The target is the succinate dehydrogenase flavin-adding protein, antitoxin of the CptAB toxin-antitoxin system.

Target sequence: MIKNLPDTQNRRKRVLWRARHRGMKEMDLMLGRYAEQNLAGMNEAQLTEFETILEVSDALLLDWLTGKSETPDDFQTVMFTQIKSQSFLTSDYKKL

Starting antibody Fv, numbered sequentially along each chain: VH: QVQLVQSGPEVKKPGTSMKISCKASGFTLTNRAVQWVRQARGQRLEWIGWIIVGPGSTNYAQKFQERVTITRDMSTSTAYMELSSLRSEDTAVYYCAAELKPGFTLGYWGQGTLVTVSS VL: DIQMTQSPSSLSASVGDRVTITCRASQSVRSNLNWYQQKPGRAPKLLIYAASSLHSGVPSRFSGSGSGTDFTLTISSLQPEDFATYYCQQNLRLPLTFGQGTKLEIK

Predicted structure:
């Protein structure tokens, strides 16, 4: 039985990797930056919500973020609103 | 020490505007929301809206959408809330508040600003 | 909007009593539920976040429980400084919403 394995620590590492490696540049930056800044402070429920957002395709997320389609009710949350704001906090990227 | 300090009380006539300042010291506001909440005498706390300080993105409760403007000045670490077309029902104590950590918790509160709207 | 309803609206208790206050959400807020203490003329003070997590510096006699729609704040042994009004607040969805408050008075 591996239930003493630090599940939360391994889970956070997997979540960070998934957030950084989406394949679309905009999504990698937005989700990756949010994860870098917030992941250590998330509890189990917040991790689950973030993981659910990470399971959405980049194309669909982009459509919601740009308003091409309406964000589903289940994703109209404080967390999604904060993620949406991350693209304006990537000034380091723009300087490169 | 972490602190939010608000501007002093105001007495206003109906139909005018008021603007409250909220200065932060002792912590970084970037990546944080500064939120505004009000409380009329004997009433529950009511969320007005927030500003995410880095990008300046705002969200307002629908009740206030047409009358509220939340702004910030990053050079002075100060957020502002302006409410226009004041009514007697807007008489309340107004609070600014900020997240304790990245996430969803209002751990830092200003001291409150009483705004009285009377003719 | 998510309506938050507290019970009771007011409560009289003695120092040393165990006090329980409840909060019900009109729809699930999962564990996104905070508790605040407010004394007259003062700003609210965070006690509990994420339904059950004790904020730094808050005495261990305070505890929170629940998830979904039903939540409880408990003070295990009431102290003189605990007489105040208590508010729950959900932060799952915008607009953020507060309960109407529970006033805890000395008996």
């Amino acid at each position: 039985m591996i239930k003493n394995l630090p599940d939360t620590q391994n889970r956070r590492k997997r979540v960070l990797w998934r957030a950084r490696h989406r394949g679309m540049k905009e999504m990698d930056l937005m989700l990756g930056r949010y994860a870098e800044q917030n992941l250590a402070g998330m509890n189990e429920a917040q991790l689950t919500e973030f993981e659910t957002i990470l399971e959405v395709s980049d194309a669909l997320l982009l459509d919601w973020l740009t308003g091409k389609s309406e964000t589903p009710d289940d994703f109209q949350t404080v967390m999604f609103t904060q993620i949406k704001s991350q693209s304006f906090l990537t000034s380091d990227y723009k300087k490169l | 020490q972490v602190q939010l300090v608000q501007s002093g009380p105001e007495v206003k006539k109906p139909g005018t505007s008021m603007k409250i300042s909220c200065k932060a010291s002792g912590f970084t506001l970037t990546n944080r929301a500064v939120q505004w909440v009000r409380q009329a005498r004997g009433q529950r706390l009511e969320w007005i809206g927030w500003i995410i300080v880095g990008p300046g993105s705002t969200n307002y409760a629908q009740k206030f959408q047409e009358r509220v403007t939340i702004t910030r000045d990053m050079s002075t670490s100060t957020a502002y809330m302006e409410l226009s077309s004041l009514r007697s029902e807007d008489t309340a104590v107004y609070y600014c508040a900020a997240e304790l950590k990245p996430g969803f918790t209002l751990g830092y509160w200003g001291q409150g600003t009483l705004v009285t709207v009377s003719s | 909007d998510i309506q938050m309803t507290q019970s009771p609206s007011s409560l009289s208790a003695s120092v040393g009593d165990r006090v329980t206050i409840t909060c019900r959400a009109s729809q699930s807020v999962r564990s996104n539920l905070n508790w605040y203490q407010q004394k007259p003329g003062r700003a609210p003070k965070l006690l509990i976040y994420a339904a059950s997590s004790l904020h730094s510096g808050v005495p261990s006699r305070f505890s929170g429980s629940g998830s979904g729609t039903d939540f409880t704040l408990t003070i295990s042994s009431l102290q003189p400084e605990d007489f105040a009004t208590y508010y729950c607040q959900q932060n799952l969805r915008l607009p953020l919403t507060f309960g109407q408050g529970t006033k805890l008075e000395i008996k």

All structures and binding effects described here are computed predictions, not measurements.

## Step 1: Light Arg93Lys

Light Arg93Lys is predicted to improve binding and becomes the baseline. In CDR-L3, both residues form a salt bridge with target Asp73 and a hydrogen bond to its backbone. Lysine keeps the positive charge that suits this acidic partner, though the unchanged contacts don't explain its advantage.

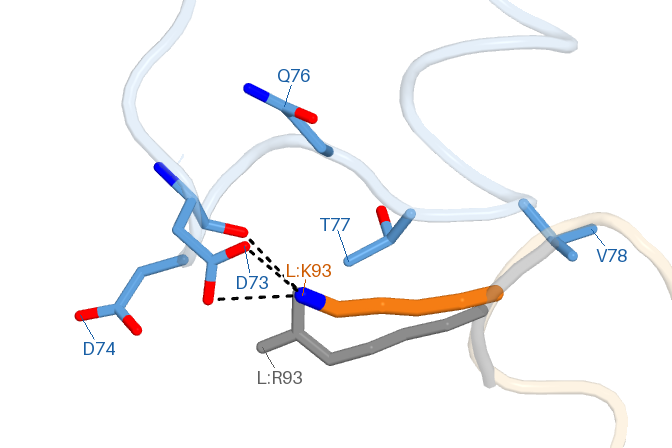
Light Arg93Lys, with the old side chain gray, the new one orange, and target residues including Asp73 and Gln76 blue. These views use one predicted model apiece and draw its polar contacts as dashes; only those that persist from model to model count as bonds in the text.

## Step 2: Light Leu92Val

The predicted effect of light Leu92Val is strongly negative, so leucine stays. This CDR-L3 residue rests against target Thr77 and makes a backbone-to-backbone hydrogen bond with target Val78. With valine, the antibody cannot be placed reliably on the target. A shorter side chain that branches near the backbone may disturb both contacts.

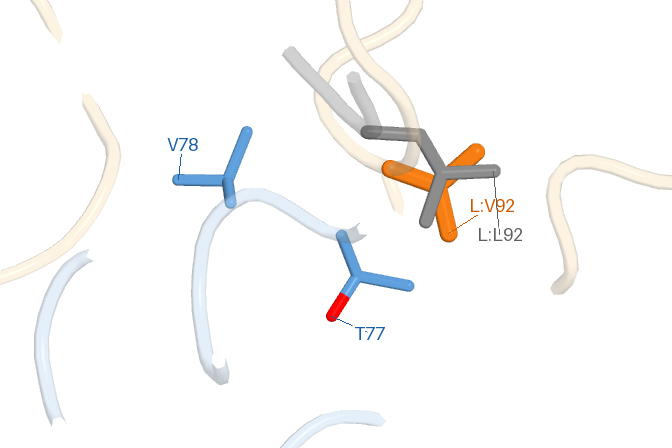
Light Leu92Val with target Thr77 and Val78.

## Step 3: Heavy Gly103Pro + Leu106Tyr

Together, heavy Gly103Pro + Leu106Tyr are predicted to stabilize the complex, and both CDR-H3 substitutions are kept. Glycine only grazes target Asn38 and Gln82, whereas the proline ring settles against target Asn38 and Met42. Neither residue at heavy 106 makes a lasting target contact.

Elsewhere, light Ser53 gains a hydrogen bond to target Asn43, while heavy Pro102 and Phe104 lose their packing against target Asn38 and Gln46, respectively. Proline may add contact surface and stiffen the loop, but this step cannot separate the two substitutions.

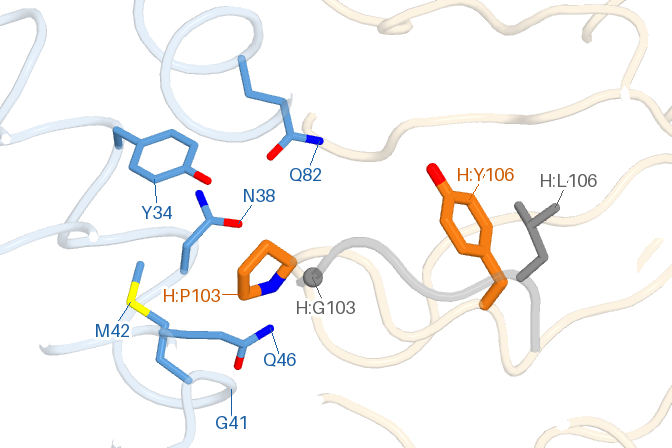
Heavy Gly103Pro + Leu106Tyr with target Asn38, Met42 and Gln82.

## Step 4: Light Arg30Tyr

Light Arg30Tyr is predicted to impair binding severely and is dropped. The CDR-L1 arginine forms a salt bridge with target Glu49 and a hydrogen bond to the backbone of target Asp74. The tyrosine variant yields no dependable binding arrangement, plausibly because a neutral ring cannot replace that charge pairing.

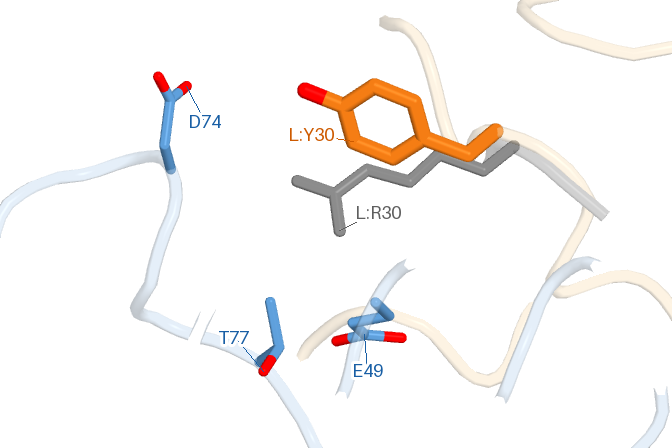
Light Arg30Tyr with target Glu49, Asp74 and Thr77.

## Step 5: Heavy Ser57Asn + light Tyr49Phe

Heavy Ser57Asn + light Tyr49Phe has a negative predicted effect, leaving the baseline unchanged. In CDR-H2, asparagine brushes target Ser85 just as serine does. In the light framework, removing tyrosine's hydroxyl ends faint contacts with target Gly41 and Asn43.

Heavy Asn31 also loses its hydrogen bond to target Gln37, heavy Pro102 replaces heavy Lys101 against target Gly41, and heavy Pro55 gains contact with target Phe88. The lost bond may matter, but neither substitution can be blamed alone.

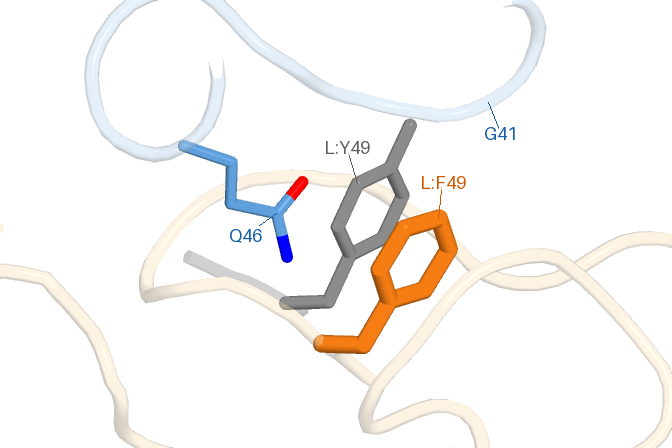
Light Tyr49Phe with target Gly41 and Gln46.

## Step 6: Heavy Ile52Ser + light Lys93His

The pair heavy Ile52Ser + light Lys93His is predicted to be very harmful and is discarded. In the baseline, the CDR-H2 isoleucine lies against target Gln82 and Ser85, while the lysine pairs with target Asp73 and hydrogen-bonds to the backbones of target Asp73 and Gln76. No reliable complex emerges for the variant. Serine gives up nonpolar bulk and histidine is mostly uncharged, so either or both could be responsible.

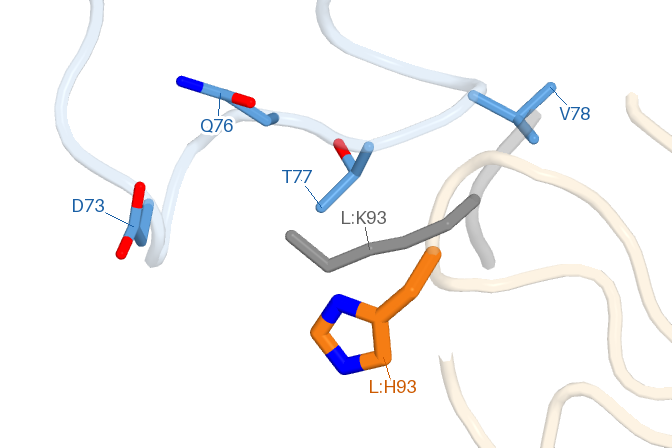
Light Lys93His with target Asp73 and Gln76.

## Step 7: Heavy Gly54Arg

For heavy Gly54Arg, the predicted effect is positive, and arginine joins the baseline. The CDR-H2 glycine has no persistent target contact, but its replacement hydrogen-bonds to target Gln86. That bond uses arginine's backbone, so the benefit may come from loop shape more than from added charge.

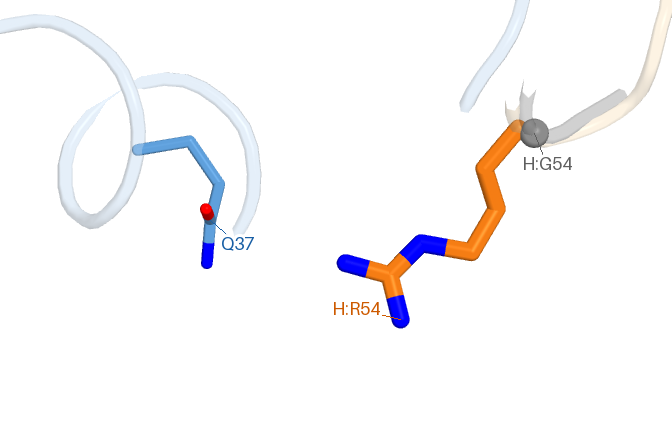
Heavy Gly54Arg with target Gln37.

## Step 8: Heavy Pro102Ala

Heavy Pro102Ala is predicted to destabilize the complex, so proline remains. This CDR-H3 proline only skims target Gln37, Asn38 and Gly41. Alanine sits more firmly on target Gly41, and the backbone of heavy Pro103 gains a hydrogen bond to target Gln46. However, heavy Lys101 and light Ala50 lose their packing against target Gly41 and Gln46, respectively. Proline's value may lie in holding its neighbours in place.

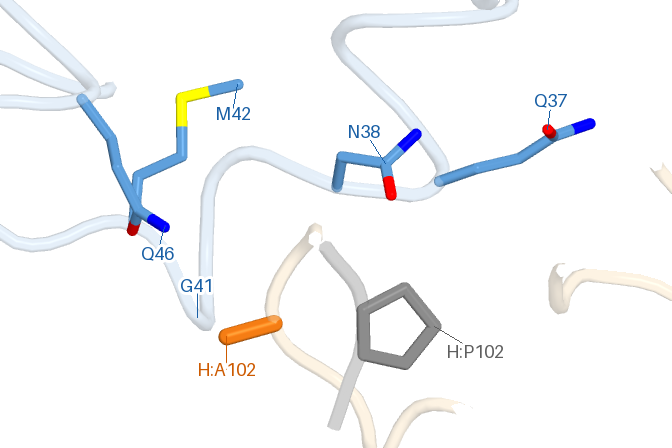
Heavy Pro102Ala with target Gln37, Asn38, Gly41 and Gln46.

## Step 9: Heavy Asn31Leu

Heavy Asn31Leu has a strongly negative predicted effect and is not kept. The CDR-H1 asparagine both leans on target Gln37 and hydrogen-bonds to it, while nonpolar leucine can only lean. CDR-H3 contacts shift too, with heavy Pro102 replacing heavy Lys101 at target Gly41 and heavy Pro103 bonding to target Gln46. Losing the pairing between two amides is a likely cause.

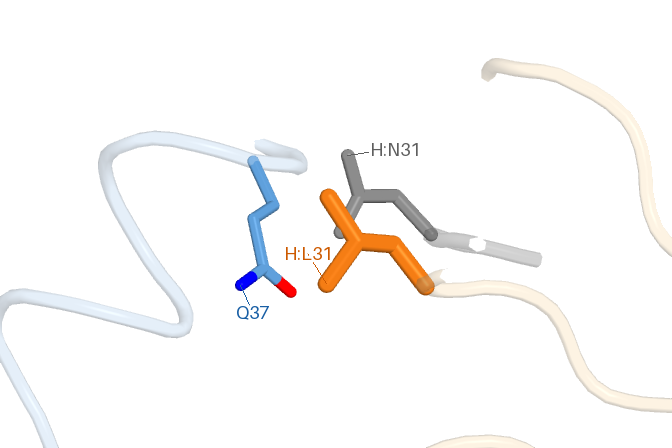
Heavy Asn31Leu with target Gln37.

## Step 10: Heavy Pro55His

Heavy Pro55His is predicted to impair binding greatly, and the baseline stands. Proline in CDR-H2 rests on target Ser85. Histidine reaches further, touching target Ser85, Gln86 and Tyr93 and hydrogen-bonding to that serine's backbone. Yet the bonds from heavy Asn31 to target Gln37 and from heavy Arg54 to target Gln86 disappear, suggesting that the new contacts displace more useful ones.

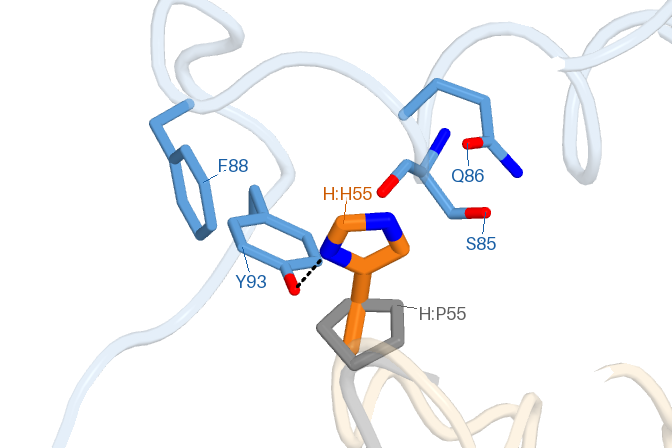
Heavy Pro55His with target Ser85, Gln86, Phe88 and Tyr93.

## Step 11: Heavy Trp50Tyr + light Leu92Tyr

Combining heavy Trp50Tyr + light Leu92Tyr is predicted to destabilize the complex sharply, and neither is retained. The CDR-H2 tryptophan covers target Val78 and Gln82, while the smaller tyrosine covers only the valine. Light Tyr92 preserves leucine's contacts with target Thr77 and Val78.

Meanwhile, light Arg30 loses its links to target Glu49 and Asp74, and heavy Arg54 trades its bond to target Gln86 for contact with target Leu89. Reduced coverage and lost polar contacts may both contribute, though each substitution's share is unknown.

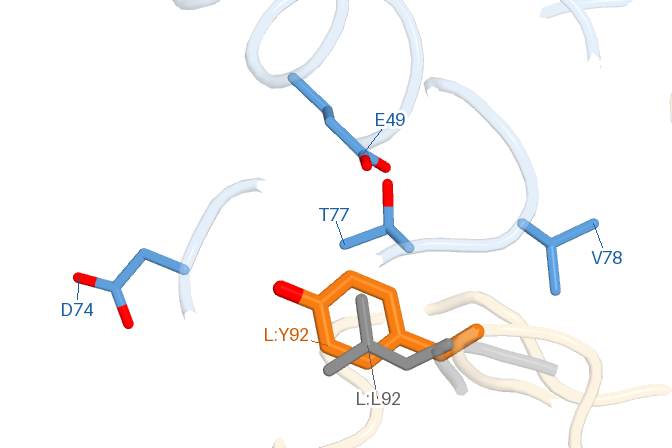
Light Leu92Tyr with target Glu49, Asp74, Thr77 and Val78.

## Step 12: Heavy Ser57Thr

Heavy Ser57Thr is predicted to be harmless but brings no clear gain, so serine stays. Both small, hydroxyl-bearing residues make only glancing contact with target Ser85. The extra methyl group apparently fits without adding anything.

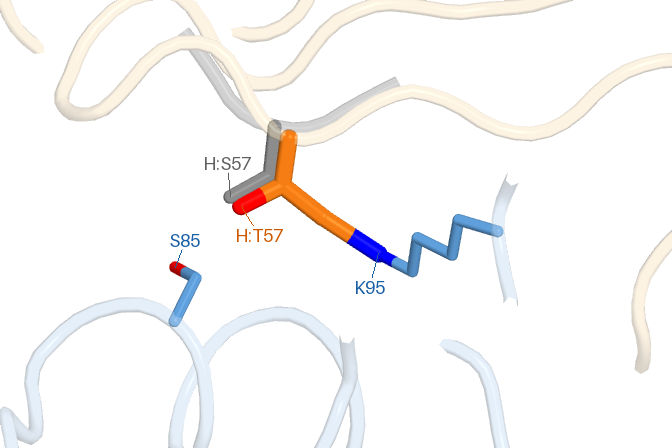
Heavy Ser57Thr with target Ser85 and Lys95.

## Step 13: Light Arg30His

Light Arg30His is predicted to be very harmful and is rejected. Histidine makes no lasting target contact, giving up arginine's links to target Glu49 and Asp74. Heavy Lys101 and light Ala50 also lose their packing, and light Lys93 loses its bond to target Gln76. Alongside the tyrosine result, this suggests a need for both reach and positive charge.

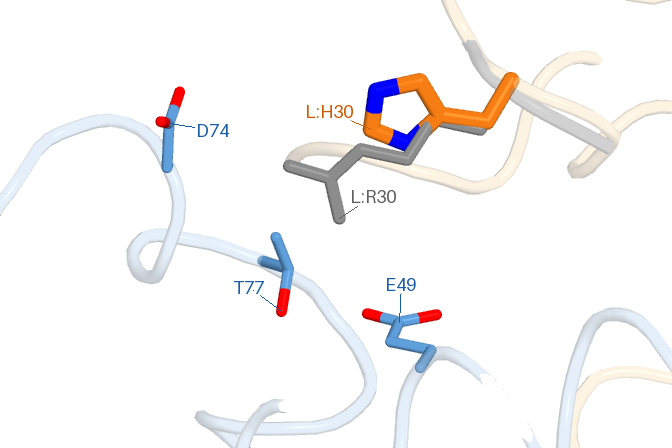
Light Arg30His with target Glu49, Asp74 and Thr77.

## Step 14: Heavy Pro103Gly

The reversal heavy Pro103Gly has a large negative predicted effect, so proline is retained. Its ring nestles against target Asn38, Gly41 and Met42, whereas glycine merely brushes target Val78 and Gln82. Heavy Asn31 and light Ala50 lose packing, and light Ser53 loses its bond to target Asn43. Because heavy Tyr106 remains, this step isolates proline's importance, although tyrosine's own contribution is unresolved.

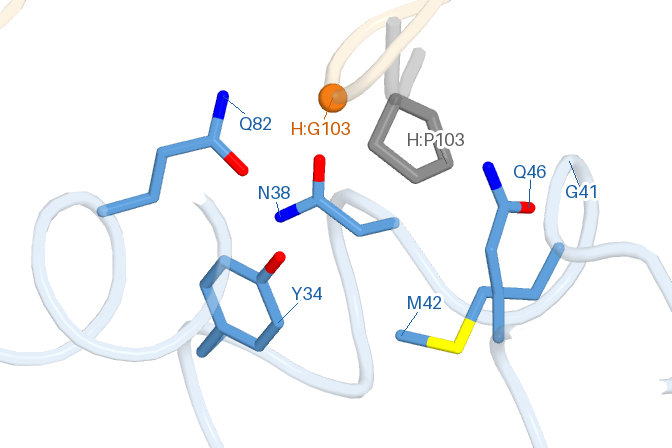
Heavy Pro103Gly with target Asn38, Gly41, Met42 and Gln82.

## Step 15: Heavy Ser57Arg

Heavy Ser57Arg is predicted to impair binding severely and is dropped. Arginine presses against target Ser85, which serine only grazes, but light Ala50 and Ser53 lose their contacts with target Gln46 and Asn43, respectively. Since threonine is tolerated, arginine's bulk or charge may shift how the antibody sits.

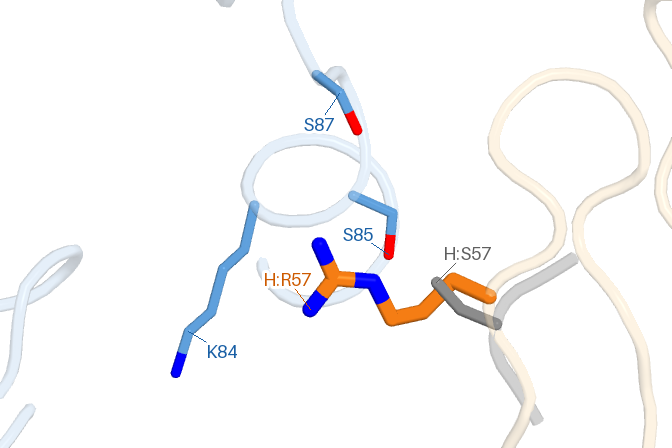
Heavy Ser57Arg with target Lys84, Ser85 and Ser87.

## What the predictions favor

The best design carries light Arg93Lys and heavy Gly54Arg + Gly103Pro + Leu106Tyr. It is predicted to bind far better than the starting antibody, with a confidently modelled interface.

Final sequence: VH: QVQLVQSGPEVKKPGTSMKISCKASGFTLTNRAVQWVRQARGQRLEWIGWIIVRPGSTNYAQKFQERVTITRDMSTSTAYMELSSLRSEDTAVYYCAAELKPPFTYGYWGQGTLVTVSS VL: DIQMTQSPSSLSASVGDRVTITCRASQSVRSNLNWYQQKPGRAPKLLIYAASSLHSGVPSRFSGSGSGTDFTLTISSLQPEDFATYYCQQNLKLPLTFGQGTKLEIK

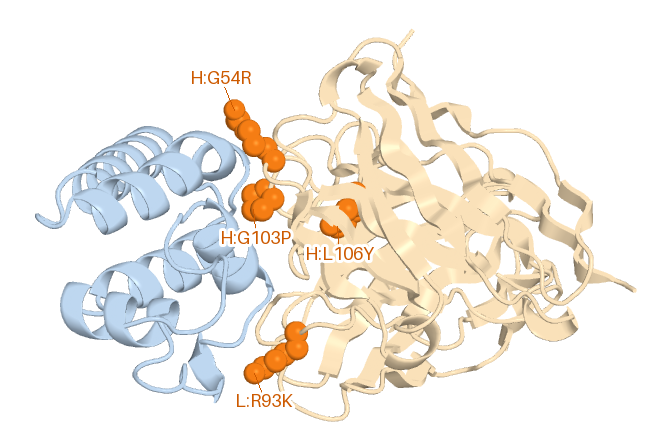
The final complex, with the target pale blue, the antibody pale orange and side chains that differ from the start as orange spheres.

On the light chain, the predictions favor long, positive side chains facing the target's acidic residues: Arg30 for target Glu49 and Lys93 for target Asp73. Around target Val78, they favor nonpolar and aromatic coverage from light Leu92 and Leu94 and heavy Trp50 and Phe104, though only light Leu92 is tested alone.

On the heavy chain, they favor a rigid proline at 103 against target Asn38, Gly41 and Met42, prolines at 55 and 102, arginine over glycine at 54, and a hydrogen-bonding asparagine at 31 for target Gln37. Heavy 57 does best small and polar.

The predictions argue against removing the charge at light 30, shortening light 92, making heavy 31 nonpolar or replacing those prolines. They also disfavor larger side chains at heavy 55 and 57 that gain local contact while hydrogen bonds are lost elsewhere.